Biochemist: The target is a P-II family nitrogen regulator from Spirochaetota: MWKKIEAIIRPYKIQKIITELEKLNVFFYLEDSKGFGKRLSPLSLYQSEKAPVIETLPRTKITILCPDAQVEPIVSIILEDGNTGIVGDGKIFIQTIEKIIDIYKQEING

The starting binder is a nanobody: QVQLVESGGGSVQAGGSLRLSCAASGYTDNNYVFAWFRQAPGKGDERVAVIILRNRWTSYADSVKGRFTISQDNAKNTVYLQMNSLKPEDTALYYCASRNIRDYTPNYRNWGQGTQVTVSS

Structure prediction before any mutation:
Amino acid sequence: MWKKIEAIIRPYKIQKIITELEKLNVFFYLEDSKGFGKRLSPLSLYQSEKAPVIETLPRTKITILCPDAQVEPIVSIILEDGNTGIVGDGKIFIQTIEKIIDIYKQEING
Amino acid sequence: QVQLVESGGGSVQAGGSLRLSCAASGYTDNNYVFAWFRQAPGKGDERVAVIILRNRWTSYADSVKGRFTISQDNAKNTVYLQMNSLKPEDTALYYCASRNIRDYTPNYRNWGQGTQVTVSS
Repeated sequence: MWKKIEAIIRPYKIQKIITELEKLNVFFYLEDSKGFGKRLSPLSLYQSEKAPVIETLPRTKITILCPDAQVEPIVSIILEDGNTGIVGDGKIFIQTIEKIIDIYKQEING
Repeated sequence: QVQLVESGGGSVQAGGSLRLSCAASGYTDNNYVFAWFRQAPGKGDERVAVIILRNRWTSYADSVKGRFTISQDNAKNTVYLQMNSLKPEDTALYYCASRNIRDYTPNYRNWGQGTQVTVSS
């Protein structure tokens, strides 16, 4: 059974994670994205410096296709390398894949 | 019930080597991540090395890469930290920690009490 892992992480963390994923013989690809998040930000000095500000921040999405048995180790690598302890470290989504169809391969019985 | 006990700390001159041991009891499968952390006076905790037992993946802090090696001996349920080319800035309390790979959290649940490493110039 195949799984899709999507990890949305800080762009400067990506190179270390990619290096480790290459060692695991798994298919993955990258996308640039922007993340929305609620965080504390300085406001002007007239009232409160703790009011939330909505900003978009650059993020990188890694999509990984792997057998079910590899999910836990791959998630653990991302958690170790992608964590700063600061709000906005990202999210990991894990989904079962119903079908994978290789556009290049056309297998015909007969 | 899992427990971690460190040993192997001590005093050594710069350029020397030490090997720390983390005896792990109550670990019955390979679904664990072990890490070595250190805390120097006036500094926060630093994760210096990590091993995922399932696939033996390892990672190191930049400050120790090339000098420290984490490893594991299944037969003895022990995780090691080989520290070579030690520097005075490596002086710290070193402690091991573990988490279950299936918890899907970066937070380590089990911690040892630590072993002191002192590197003199």

Where do they meet?

Structural biologist: On a mostly helical target surface, where acidic Glu20, Glu72, Glu80 and Asp81 lie among nonpolar Pro73, Val75, Ile77 and Leu79. The nanobody uses CDR2, CDR3 and its framework Arg47. All structures and outcomes here are computed, so experiments might disagree.

Biochemist: Does swapping the binder's tyrosine 104 to isoleucine leave affinity intact?

Structural biologist: No, predicted affinity drops sharply. This CDR3 tyrosine rests against target Glu72, Val75 and Ile94. Isoleucine may be too short to span that patch, but the variant has no reliable placement to inspect.

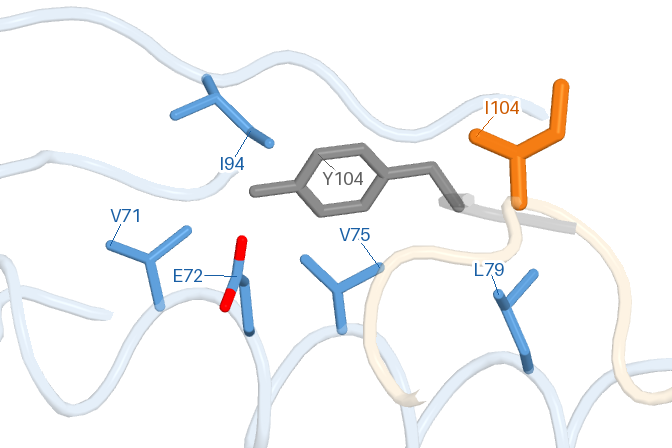
Tyrosine 104 (gray) to isoleucine (orange), with target Glu72, Val75 and Ile94 in blue. Only one of the repeated predictions is pictured each time, with dashes for its possible hydrogen bonds; the text goes by what most predictions agree on, which may be fewer bonds.

Biochemist: Would tyrosine 108 to phenylalanine be worth keeping?

Structural biologist: No, modelled binding declines. This CDR3 tyrosine lies against target Glu80 and hydrogen-bonds to it. Phenylalanine only grazes that residue, suggesting that the hydroxyl secures the contact.

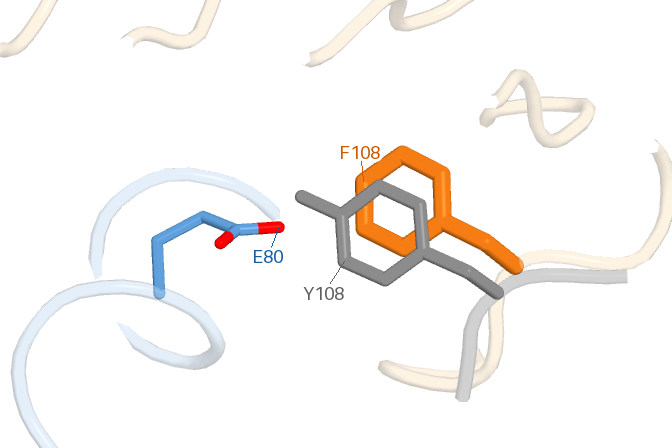
Tyrosine 108 to phenylalanine, beside target Glu80.

Biochemist: Characterise tyrosine 104 to phenylalanine together with tyrosine 108 to arginine.

Structural biologist: Strongly unfavourable in the prediction, with no dependable pose. The swaps alter the ring beside target Val75 and a partner of target Glu80, and their effects cannot be separated.

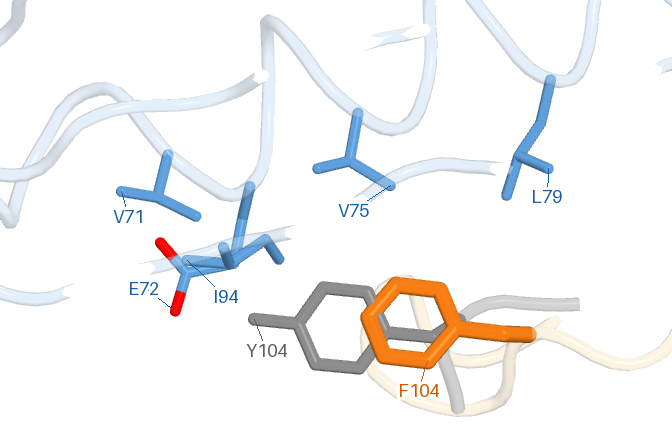
Tyrosine 104 to phenylalanine, near target Glu72, Val75 and Ile94.

Biochemist: Does affinity survive valine 50 to arginine, in CDR2?

Structural biologist: Predicted affinity actually increases, and this becomes the working design. Valine simply touches target Glu80. Arginine keeps that contact and forms salt bridges to target Glu20, Glu80 and Asp81, so its reach and positive charge probably suit this acidic cluster. Binder Ser59 also gains a hydrogen bond to target Glu20, though a few contacts elsewhere go.

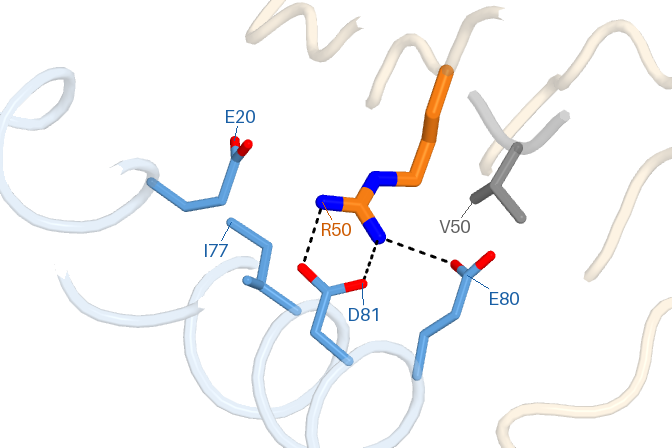
Valine 50 to arginine, among target Glu20, Glu80 and Asp81.

Biochemist: Is serine 59 to asparagine worth adding?

Structural biologist: Not especially; computed binding barely changes. Both residues hydrogen-bond from CDR2 to target Glu20, and asparagine's extra packing there brings no evident benefit.

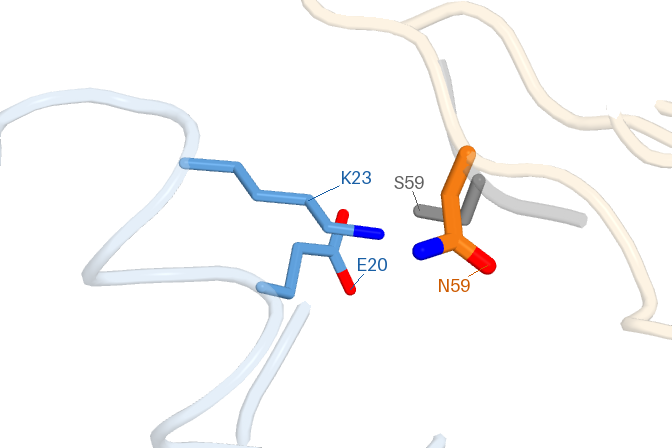
Serine 59 to asparagine, near target Glu20 and Lys23.

Biochemist: What is the effect of serine 59 to threonine with arginine 102 to serine?

Structural biologist: Neutral: expected binding is about the same. Threonine retains the hydrogen bond to target Glu20. In CDR3, position 102 trades packing and a salt bridge with target Glu72 for a hydrogen bond, hinting that its charge is dispensable.

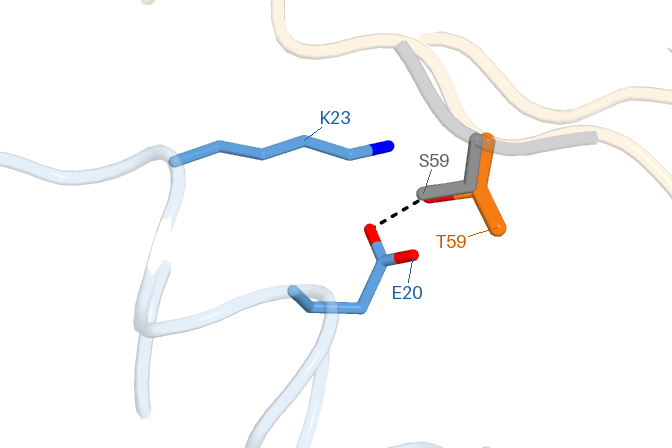
Serine 59 to threonine, near target Glu20 and Lys23.

Biochemist: Do serine 59 to lysine and tyrosine 108 to glutamine together preserve affinity?

Structural biologist: No, predicted affinity falls steeply, and the binder cannot be placed with confidence. Hydrogen-bond partners of target Glu20 and Glu80 change at once, so neither swap can take the blame alone.

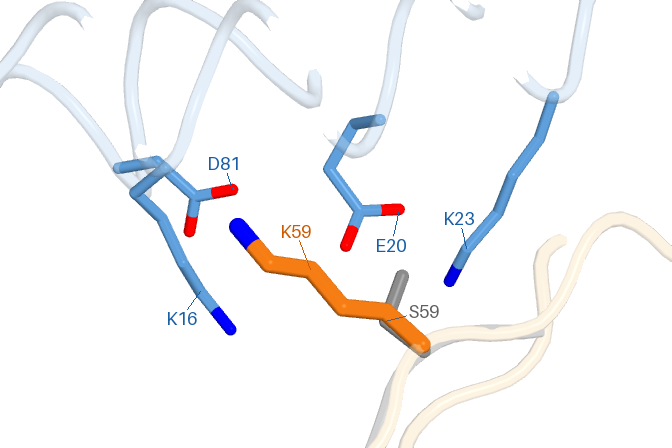
Serine 59 to lysine, overlaid on the earlier pose near target Glu20 and Asp81.

Biochemist: Would you keep threonine 58 to asparagine?

Structural biologist: There is little reason to; modelled binding hardly moves. This CDR2 position hydrogen-bonds to target Lys23 through its own backbone, which either residue can supply.

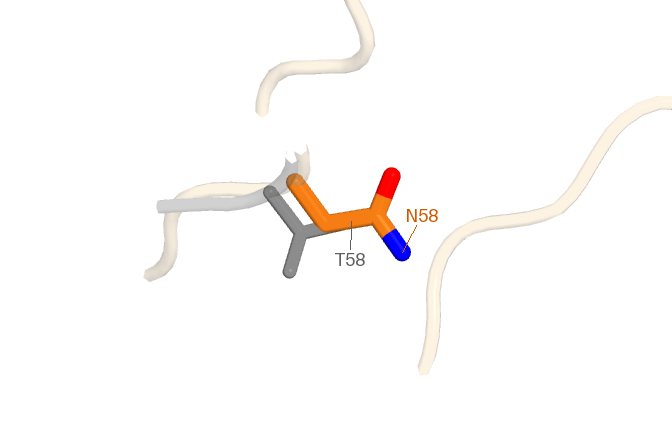
Threonine 58 to asparagine, with no target residue close enough to be drawn.

Biochemist: Characterise arginine 50 to glutamate with tyrosine 108 to phenylalanine.

Structural biologist: Very unfavourable: computed binding suffers badly, and no trustworthy pose emerges. Glutamate would face the three target carboxylates that arginine bridges, so repulsion is plausible. It probably compounds the cost seen with Phe108 alone.

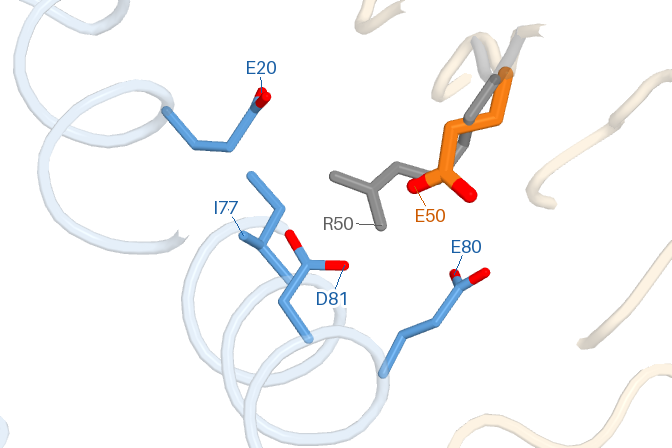
Arginine 50 to glutamate, overlaid on the earlier pose near target Glu20, Glu80 and Asp81.

Biochemist: Is affinity intact after arginine 50 to serine and arginine 54 to tryptophan?

Structural biologist: No, the predicted loss is large. Serine touches and hydrogen-bonds to target Glu80, but the salt bridges are gone. Tryptophan, also in CDR2, stays against target Pro73 while losing the salt bridge to Glu72 and the hydrogen bond to Ala69's backbone. Either lost charge could matter on this acidic surface.

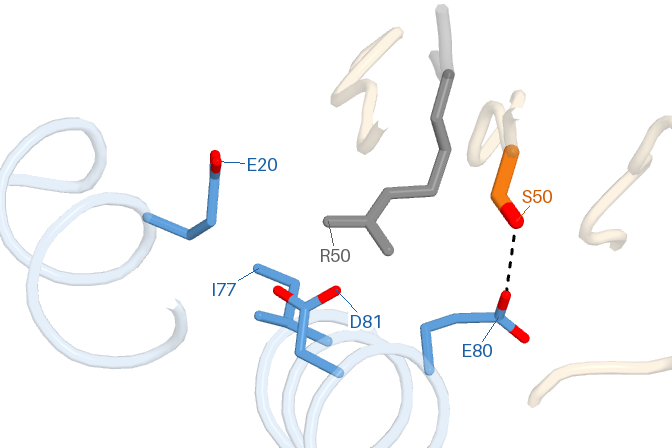
Arginine 50 to serine, among target Glu20, Glu80 and Asp81.

Biochemist: Would arginine 102 to lysine be worth adopting?

Structural biologist: Not especially; expected binding stays level. Lysine, also long and positive, reproduces both the packing and the salt bridge with target Glu72.

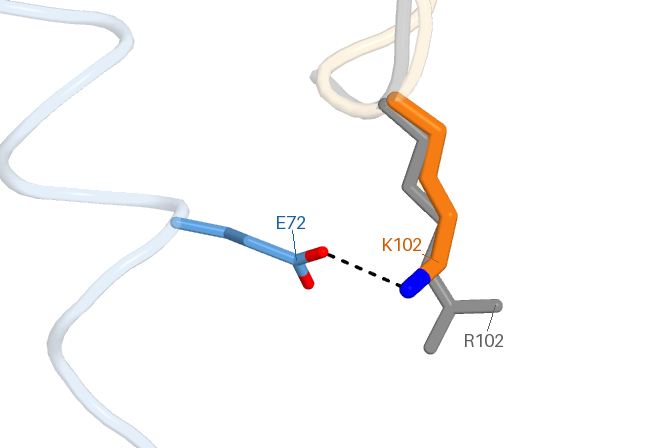
Arginine 102 to lysine, beside target Glu72.

Biochemist: How does isoleucine 101 to glycine affect binding?

Structural biologist: Unfavourably: modelled binding weakens. This CDR3 isoleucine covers target Glu72, Pro73 and Ser76, whereas glycine scarcely reaches Ser76. Binder Arg99 also loses a hydrogen bond to target Ser76 and its packing against Glu80, so isoleucine may steady the loop too.

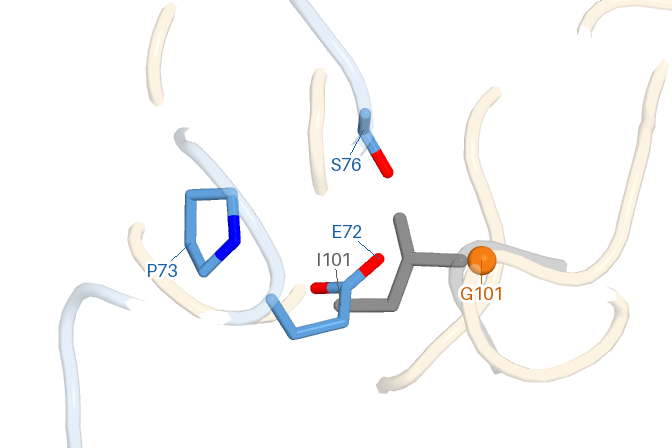
Isoleucine 101 to glycine, near target Glu72, Pro73 and Ser76.

Biochemist: Does tyrosine 108 to alanine leave affinity intact?

Structural biologist: No, predicted affinity drops greatly. Alanine makes no lasting target contact, and binder Arg50 and Pro106 also stop packing against target Glu80. Since phenylalanine costs less, the ring probably contributes along with the hydroxyl.

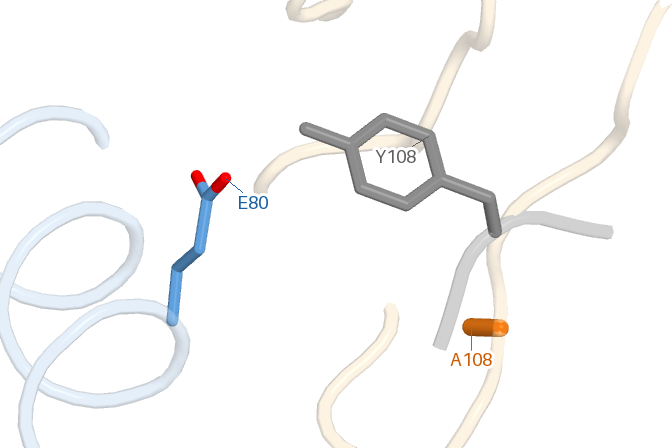
Tyrosine 108 to alanine, beside target Glu80.

Biochemist: Is arginine 102 to leucine worth keeping?

Structural biologist: Not particularly; computed binding is much the same. Leucine leans on target Glu72 without a salt bridge, while binder Tyr104 gains packing and a hydrogen bond there, perhaps compensating.

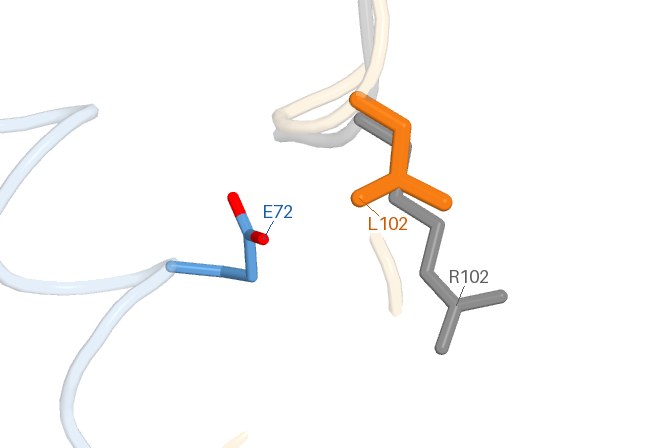
Arginine 102 to leucine, beside target Glu72.

Biochemist: Characterise serine 59 to proline.

Structural biologist: Unfavourable: predicted binding suffers. Proline touches target Glu20 but cannot donate the hydrogen bond that serine, asparagine and threonine provide. Binder Arg50 loses its salt bridge to that glutamate too, which may add to the cost.

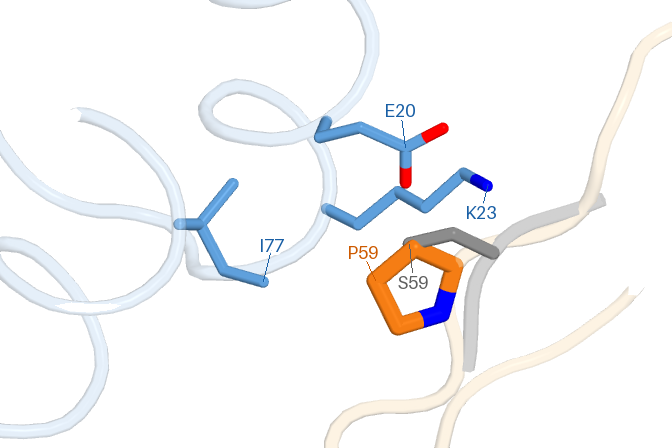
Serine 59 to proline, near target Glu20, Lys23 and Ile77.

Biochemist: Does affinity hold with tyrosine 108 to aspartate?

Structural biologist: No, modelled affinity plunges, leaving no credible pose. Aspartate removes the ring and would put a negative charge near target Glu80, likely replacing a hydrogen bond with repulsion.

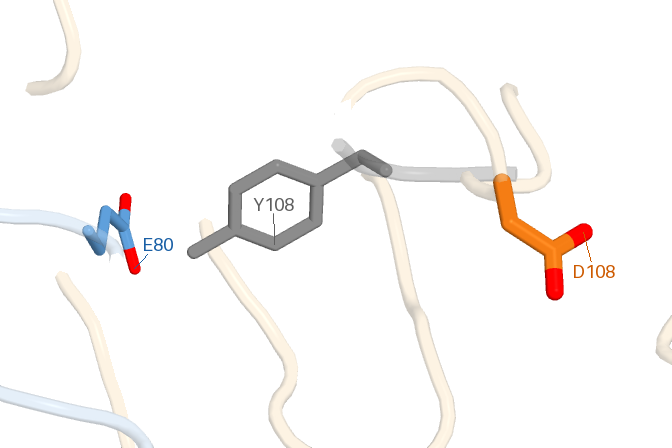
Tyrosine 108 to aspartate, overlaid on the earlier pose beside target Glu80.

Biochemist: Would aspartate 29 to serine with tryptophan 57 to tyrosine be worth keeping?

Structural biologist: Yes, predicted binding improves, and both join the working design. In CDR2, tryptophan sits against target Leu24, Pro73, Ile74 and Ile77. Tyrosine keeps the Leu24 and Ile77 contacts, adds packing with target Glu20 and Lys23, and hydrogen-bonds to Glu20's side chain and backbone. That plausibly explains the gain, since position 29 in CDR1 has no persistent target contact before or after, but neither swap appears alone.

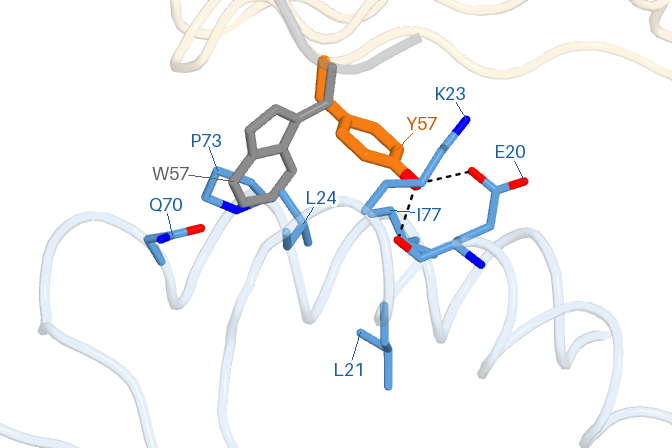
Tryptophan 57 to tyrosine, among target Glu20, Lys23, Leu24 and Ile77.

Biochemist: Which design is best overall?

Structural biologist: The one carrying aspartate 29 to serine, valine 50 to arginine and tryptophan 57 to tyrosine. It is predicted to bind far better than the start, with moderate confidence in its interface: QVQLVESGGGSVQAGGSLRLSCAASGYTSNNYVFAWFRQAPGKGDERVARIILRNRYTSYADSVKGRFTISQDNAKNTVYLQMNSLKPEDTALYYCASRNIRDYTPNYRNWGQGTQVTVSS

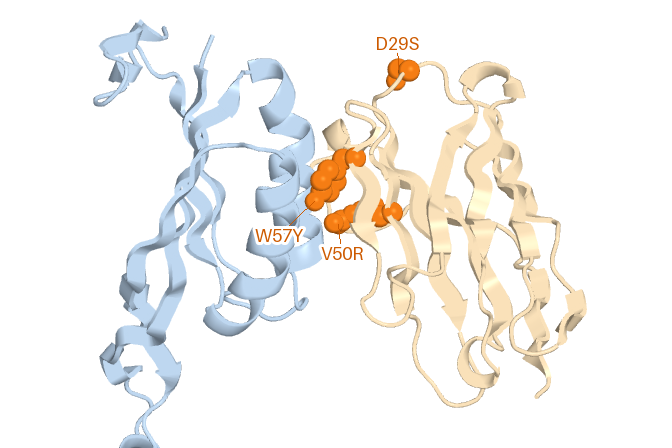
The final complex, target pale blue and binder pale orange, with changed side chains as orange spheres.

Biochemist: So what does this target want from a binder?

Structural biologist: The predictions favour positive charge and hydrogen-bond donors around target Glu20, Glu80 and Asp81. On the binder, that means arginine at 50, tyrosine's ring and hydroxyl at 108, a small neutral donor at 59, and probably tyrosine at 57. They also favour keeping the bulk of binder Ile101 and Tyr104 against the target helix. Binder position 102 accepts varied side chains, and 58 tolerates asparagine. The predictions argue against acidic residues facing the acidic cluster, proline at 59, and shrinking 101, 104 or 108.